# Nanobody mutants against a LuxR family regulator

The binder covers a mostly helical patch, with its neighbouring loops, on a regulatory LuxR family protein from Actinomycetes. The surface mixes charged side chains with histidines, small polar residues and a few aliphatic ones.

Target sequence, possibly a single domain of the protein: MAYALEESLAPTPPPPANEATAPLTRRERQVADLVARGMTNNEIAAELTISRRTAEGHVEHILTKLGFTSRAQIAAWAARHHEPEARNGSLSAP

Starting nanobody (VHH), 120 residues: QVQLQESGGGSVQAGGSLRLSCVASGSTIRNYMVDWYRQAPGKQRELVAGIGTRGKTDYGDFVKGRFTISRDNAKNTVYLQMDSLKPEDTAVYYCAALDLLYAEDDEPYWGHGTQVTVSS

Here is the predicted structure of the unmutated complex.
Amino acid sequence: MAYALEESLAPTPPPPANEATAPLTRRERQVADLVARGMTNNEIAAELTISRRTAEGHVEHILTKLGFTSRAQIAAWAARHHEPEARNGSLSAP
Amino acid sequence: QVQLQESGGGSVQAGGSLRLSCVASGSTIRNYMVDWYRQAPGKQRELVAGIGTRGKTDYGDFVKGRFTISRDNAKNTVYLQMDSLKPEDTAVYYCAALDLLYAEDDEPYWGHGTQVTVSS
Repeated sequence: MAYALEESLAPTPPPPANEATAPLTRRERQVADLVARGMTNNEIAAELTISRRTAEGHVEHILTKLGFTSRAQIAAWAARHHEPEARNGSLSAP
Repeated sequence: QVQLQESGGGSVQAGGSLRLSCVASGSTIRNYMVDWYRQAPGKQRELVAGIGTRGKTDYGDFVKGRFTISRDNAKNTVYLQMDSLKPEDTAVYYCAALDLLYAEDDEPYWGHGTQVTVSS
């Protein structure tokens, strides 16, 4: 089954494609993208329909995973490693 | 599935100290954010303290330096040291663990609670 198909065929590259850096989960990626847009924990919570405390937890966990100490670092990282999609990704089929 | 059990509550005079423990079983809490909440009769539950996976701590404003949260992943336990207790600290204290690794992270796992009573 060498090349069958991989639904993650282009696992969106970058995505978590590499484990070399402790990649983010899907939820953490969502949160990182919202941080990159300047959203507060309350706004992230409202956007994802989760509690503010949960949003804080994700931000803290992302900082830990990426070795950062500030939200600005998350934002800079997200800009380099993520495709710019804000909502449920592209609606067009790939 | 993590299960949490609080202990260390009890009655103490104002100015006294208590140390609460939240022991987890069924799973390691290494990747959980763990919080202590409290709820007095007729009041809403409020955050007392929280500790992230890397040890970053947060405290409710009313704590004012009197409480310290800590975690010991090797013992699967989170502690709340409560000093300079006041009667208004009387409440049931609950620990809550939020699993940050799964998509179902909108509902923490809750302990059963431990009563803290501070008399003047």

All structures and binding outcomes here are computational estimates, and none has been measured. Numbering runs sequentially along each chain, without an antibody scheme. Every mutation is in the binder, and each mutant is built on and compared with the incumbent, the best design so far. The first incumbent is the starting nanobody, which has no reliably predicted pose.

## D35Q

In the D35Q variant, the binder's predicted hold on the target is weaker. The mutation replaces a CDR1 carboxylate with a longer, neutral amide. Neither design docks convincingly, so contacts cannot explain the decline. Asp35 stays.

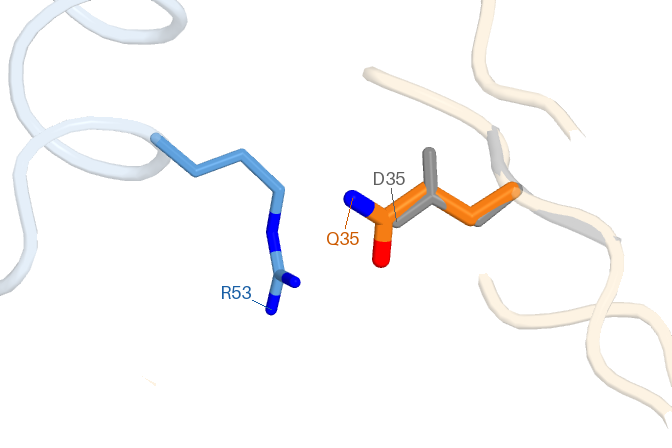
D35Q near the target's Arg53, with the old binder laid onto the new pose; in close-ups the old side chain is gray, the new one orange and target residues blue. Only one of the repeated predictions is pictured each time, with dashes for its possible hydrogen bonds; a bond that most other predictions lack is treated as absent in the text.

## N31E + T53S + L101P

Modelling of N31E + T53S + L101P indicates improved binding, and this mutant becomes the incumbent. A defined pose appears. Glu31 in CDR1 and Pro101 in CDR3 rest against the target's His61, which Ser53 in CDR2 only grazes. Pro101's backbone also hydrogen-bonds to the target's Thr25. Proline may steady the loop, but the gain cannot be assigned to one mutation.

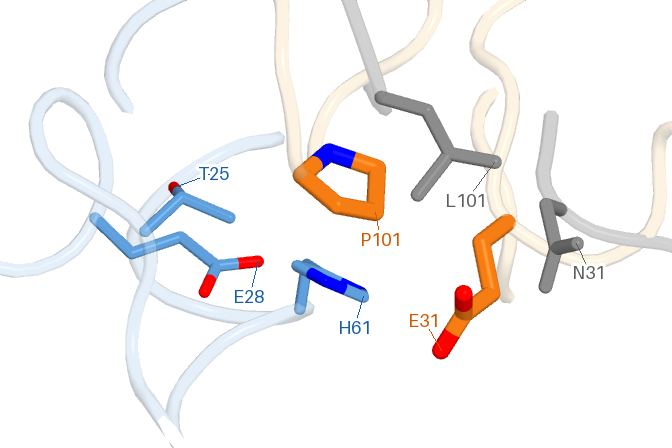
L101P and N31E with the target's Thr25, Glu28 and His61.

## M33L

Predicted affinity following M33L decreases relative to the incumbent. Met33 in CDR1 lies against the target's Arg53, whereas the leucine mutant has no dependable pose. A flexible, unbranched side chain may fit along the arginine better than a branched one. Met33 stays.

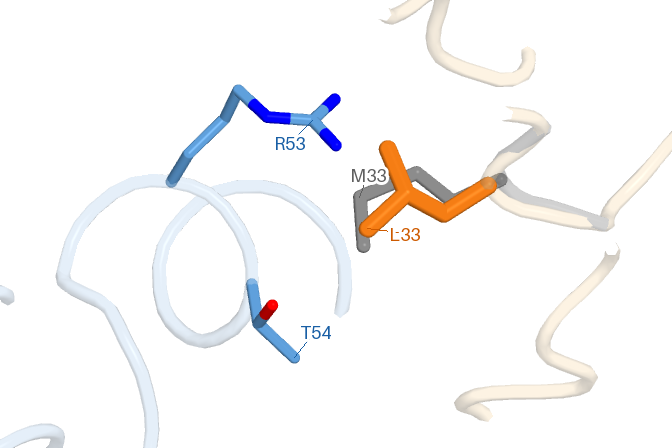
M33L laid onto the earlier pose, with the target's Arg53 and Thr54.

## I51P + R54K

With I51P + R54K, the modelled hold is much weaker, and the pair is dropped. In the incumbent's CDR2, Ile51 skims the target's Arg53, while Arg54 leans on the target's Glu60 and hydrogen-bonds to its Thr64. The mutant's placement is uncertain. Proline could distort the strand leading into the loop, and lysine offers different hydrogen-bond geometry, but their effects are not separated.

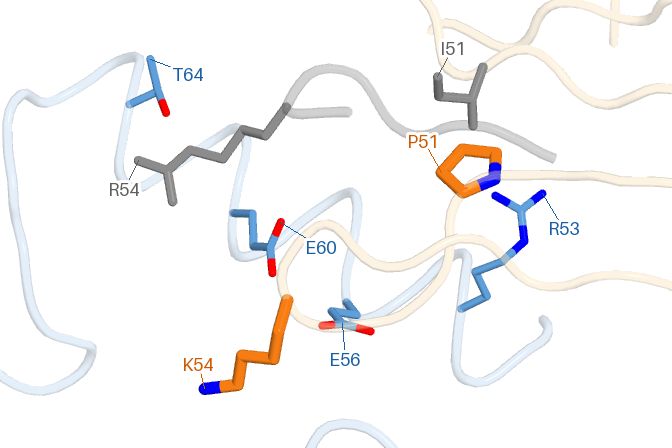
I51P and R54K laid onto the earlier pose, with the target's Arg53, Glu56, Glu60 and Thr64.

## D58G + D105S

The prediction for D58G + D105S is severely impaired binding, so both aspartates stay. Asp58 in CDR2 forms a salt bridge with the target's Arg53, and Asp105 in CDR3 brushes its Arg27. Without these acids, no reliable pose emerges. The lost salt bridge is a plausible cause, though neither mutation is tested alone.

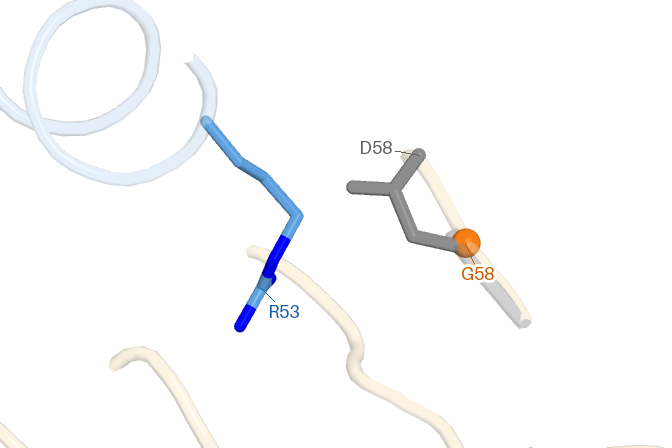
D58G laid onto the earlier pose, with the target's Arg53.

## S53T

Computed affinity rises sharply following S53T, which restores the starting residue and gives a new incumbent. Where serine only grazes the target's His61, threonine packs against it, probably helped by its extra methyl group. The binder's Arg54 trades its hydrogen bond to the target's Thr64 for contact with Leu63, and Asp106 gains a hydrogen bond to the target's Ser51. The binder's Glu31 also comes close to the target's like-charged Glu28. The earlier triple mutant evidently improved despite its serine.

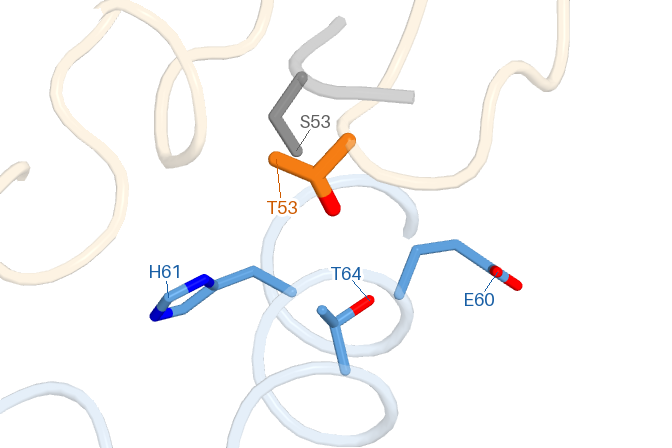
S53T with the target's Glu60, His61 and Thr64.

## D106E

In the D106E variant, the predicted hold is far weaker, and Asp106 stays. This CDR3 aspartate sits against the target's Ile50 and hydrogen-bonds to Thr54 and to both the backbone and side chain of Ser51. Glutamate keeps the charge but yields no trustworthy pose. Its extra methylene may be hard to accommodate in the loop as it stands.

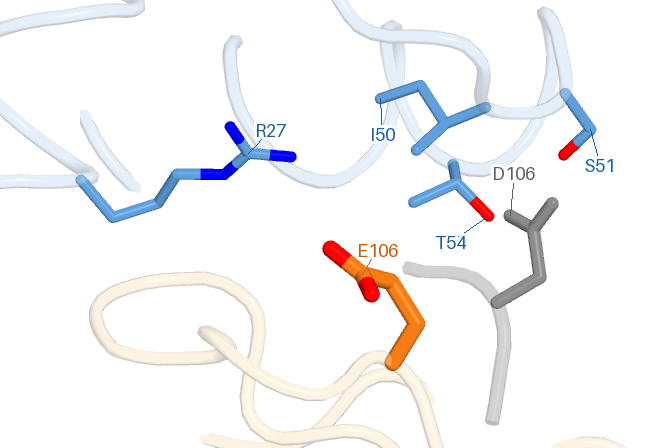
D106E laid onto the earlier pose, with the target's Arg27, Ile50, Ser51 and Thr54.

## M33L + D105S + E107D

Modelling of M33L + D105S + E107D gives greatly impaired binding, and the incumbent stands. Leu33 still meets the target's Arg53, but the pose shifts. Ser105 loses the aspartate's light contacts with the target's Arg27, Ile50 and Thr54, and position 107 makes no lasting contact in either form. Elsewhere, the binder's Glu31 leaves the target's His61, and framework Leu47 leaves its Arg53. The displacement may matter more than any one local change.

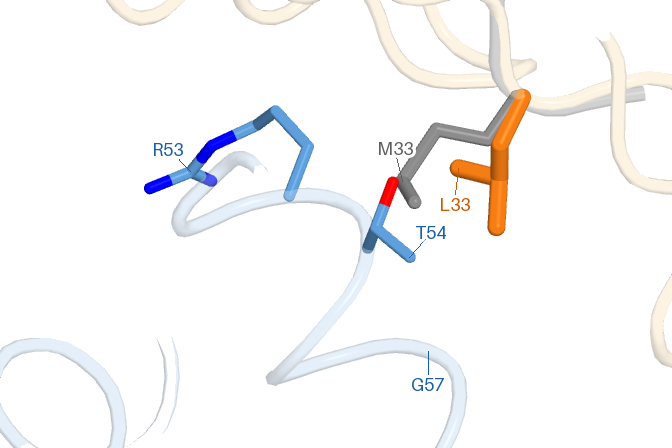
M33L with the target's Arg53, Thr54 and Gly57, the old binder laid onto the new pose.

## E31D + T53I + D105N

Expected affinity drops steeply following E31D + T53I + D105N, and none is kept. The shorter Asp31 no longer reaches the target's His61, Ile53 packs on its Glu60 instead of His61, and Asn105 has no stable contact. CDR3 also loses backbone hydrogen bonds from Pro101 to the target's Thr25 and from Ala103 to its Arg27. The binder's Asp106 gains a salt bridge to that arginine and a hydrogen bond to the target's His58, which apparently do not compensate.

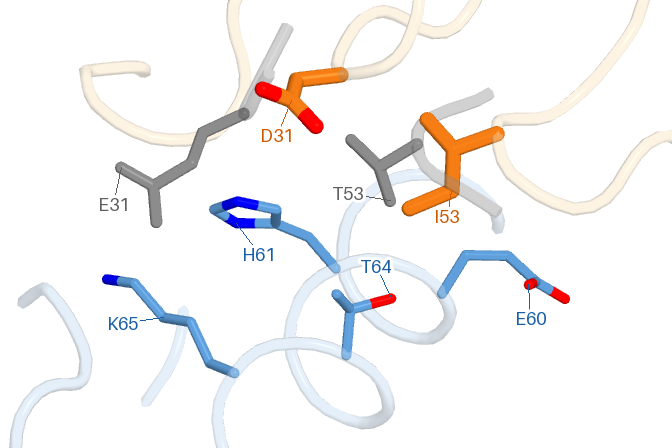
T53I and E31D with the target's Glu60, His61, Thr64 and Lys65.

## L98T + A103S

With L98T + A103S, the computed hold is much weaker, so both CDR3 mutations are discarded. Leu98 packs against the target's Thr54, while the smaller Thr98 only skims Thr54 and His58. Ala103's backbone hydrogen-bonds to the target's Arg27 and His58, while Ser103 merely brushes Thr25. The pose shifts, and the binder's Asp35 swaps its salt bridge with the target's Arg53 for a hydrogen bond to the Ser51 backbone. Added polarity may unseat this stretch of loop.

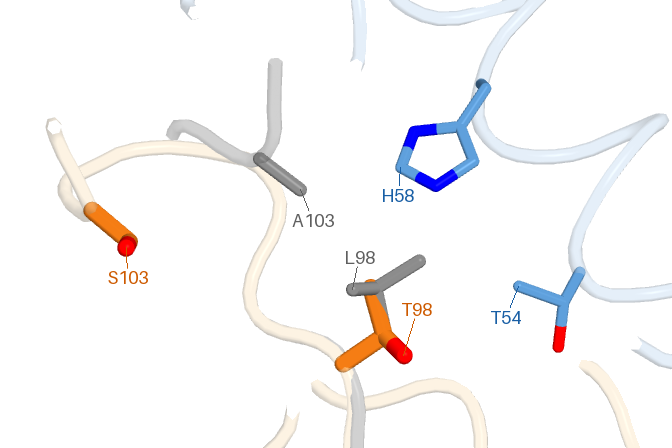
A103S and L98T with the target's Thr54 and His58, the old binder laid onto the new pose.

## L100P

The model predicts severely impaired binding for L100P, and Leu100 stays. This CDR3 leucine covers the target's Gly57, His58 and His61, and its backbone hydrogen-bonds to His58. The proline mutant cannot be placed with confidence. Glycine leaves room on the helix for a bulky hydrophobic group, and proline probably fills it poorly while also constraining the loop.

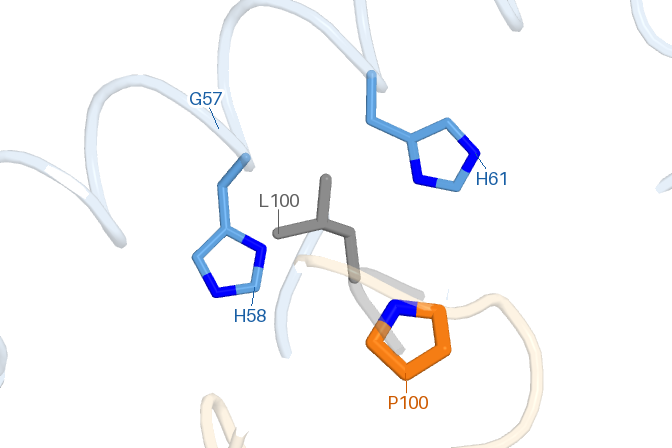
L100P laid onto the earlier pose, with the target's Gly57, His58 and His61.

## M33L

Predicted affinity falls sharply following M33L, now tested alone with Thr53 in place. Leucine keeps contact with the target's Arg53, but the pose shifts: the binder's Thr53 leaves the target's His61, and its Arg54 loses a salt bridge to Glu60. Methionine's shape seems to help position the whole binder, and it is retained. M33L could by itself account for the decline of the triple mutant that contained it.

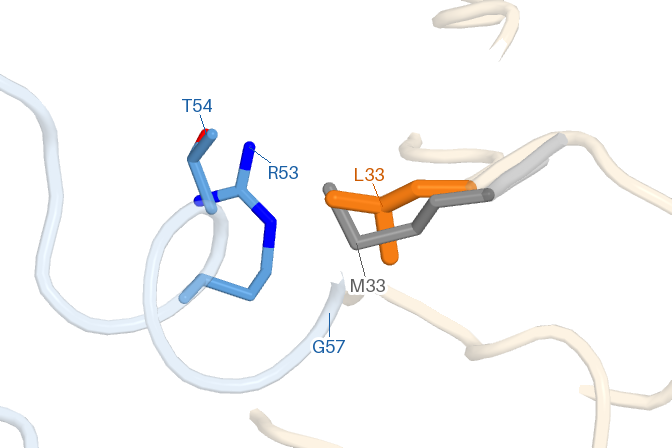
M33L with the target's Arg53, Thr54 and Gly57.

## D106E + P108R

In the D106E + P108R variant, the modelled hold is stronger, making it the incumbent. Glu106 keeps the aspartate's contacts with the target's Ile50, Ser51 and Thr54 and adds packing on Thr54. The binder's Met33 also reaches that threonine as Leu98 leaves it. Arg108 in CDR3 sits near the target's like-charged Arg53, where proline makes no lasting contact, and this hardly explains a gain. Since D106E alone fares badly, P108R makes the difference in this background, perhaps by freeing the loop to seat the longer acid.

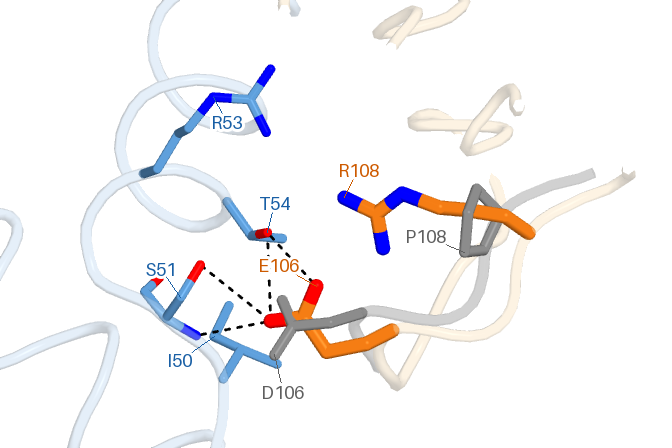
D106E and P108R with the target's Ile50, Ser51, Arg53 and Thr54.

## Y32F + R54S

Modelling of Y32F + R54S shows improved binding, and both mutations are carried forward. Position 32 in CDR1 has no persistent target contact as either residue. Ser54 gives up the arginine's salt bridge with the target's Glu60 and only grazes Glu60 and Thr64.

Elsewhere, the binder's Glu31 gains a salt bridge to the target's Lys65, and Arg108 a hydrogen bond to its Thr54. The binder's Asp58 moves clear of the target's like-charged Glu56, although Lys56 loses packing on that glutamate and Glu104 loses a salt bridge to the target's Arg26. The gain may come from this resettling, and neither mutation can be credited alone.

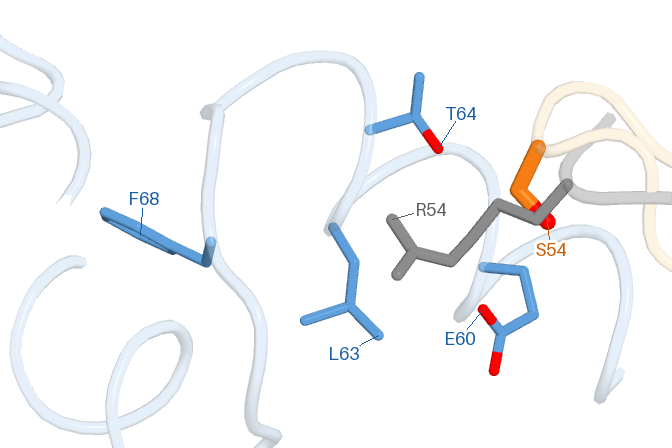
R54S with the target's Glu60, Leu63, Thr64 and Phe68.

## L100S + E106L

Computed affinity decreases greatly following L100S + E106L, and the incumbent stands. Serine removes the hydrophobic bulk over the target's Gly57, His58 and His61. Leucine at 106 cannot make glutamate's side-chain hydrogen bonds to the target's Ser51 and Thr54. No credible pose remains, and either change could be responsible.

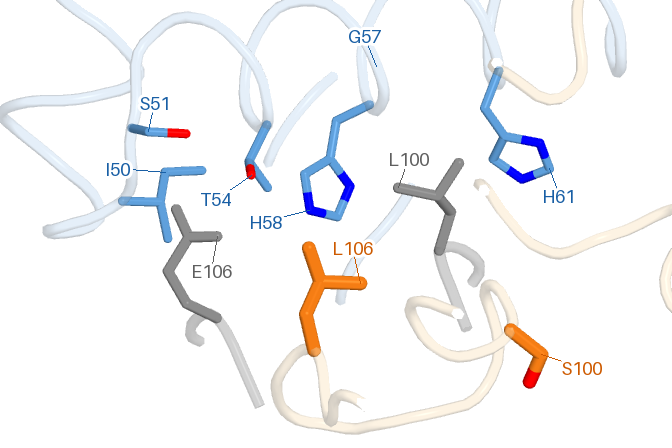
E106L and L100S laid onto the earlier pose, with the target's Ile50, Ser51, Thr54, Gly57, His58 and His61.

## M33P + L100I + E106D

With M33P + L100I + E106D, the predicted hold is far weaker, and the mutant is set aside. It adopts a different pose. Pro33 keeps methionine's contact with the target's Arg53 and adds Thr54, but Ile100 retains only His61 of leucine's partners. Asp106 loses the glutamate's contacts with the target's Ile50, Ser51 and Thr54 and just brushes Arg27. Aspartate makes those contacts in earlier designs, so their loss probably reflects the altered context.

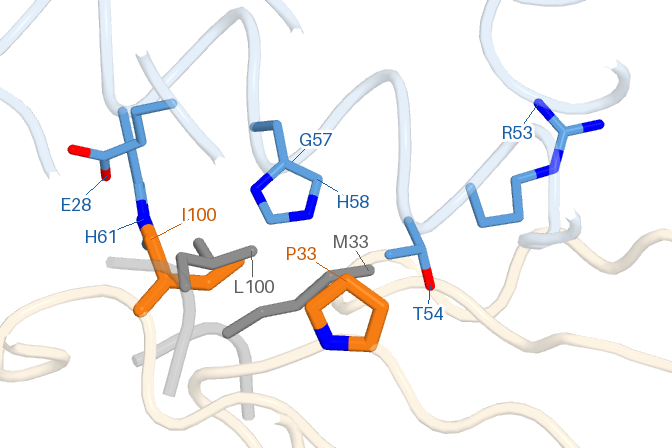
L100I and M33P with the target's Glu28, Arg53, Thr54, Gly57, His58 and His61.

## The resulting design

The best design overall is the Y32F + R54S mutant, which carries N31E + Y32F + R54S + L101P + D106E + P108R relative to the start. Its interface is confidently modelled, and its predicted binding is far better than the starting nanobody's.

Final sequence: QVQLQESGGGSVQAGGSLRLSCVASGSTIREFMVDWYRQAPGKQRELVAGIGTSGKTDYGDFVKGRFTISRDNAKNTVYLQMDSLKPEDTAVYYCAALDLPYAEDEERYWGHGTQVTVSS

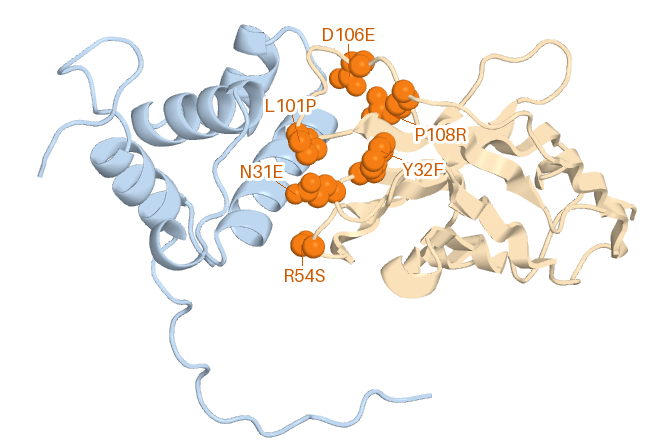
The whole final complex, with the target pale blue, the binder pale orange and side chains that differ from the start as orange spheres.

## What this target wants

Around the target's Arg53, the predictions favor acids at binder positions 35 and 58 for salt bridges, with Met33 and framework Leu47 packed alongside. Over the target's Gly57, His58 and His61, they favor leucine at 100, with Glu31, Thr53 and Pro101 also enclosing His61. At binder position 53, threonine clearly outperforms serine.

The target's Ile50, Ser51 and Thr54 suit a hydrogen-bonding acid at 106: aspartate with Pro108, or preferably glutamate with Arg108. The binder's 101–104 stretch lies along the target's Thr25 and Arg27, held partly by backbone hydrogen bonds, so its conformation probably matters. Further salt bridges join the binder's Glu31 to the target's Lys65 and the binder's Lys56 to the target's Glu56, while the one to Glu60 appears dispensable.

The predictions argue against leucine at 33, proline at 100, glutamine at 35 and glutamate at 106 while Pro108 remains. Removing Asp58, putting proline at 51, making positions 98, 100 or 103 polar, or making 106 hydrophobic also looks risky, though that evidence comes only from combined mutations. Even conservative substitutions can displace the modelled binder, so each needs judging in the background where it will be used.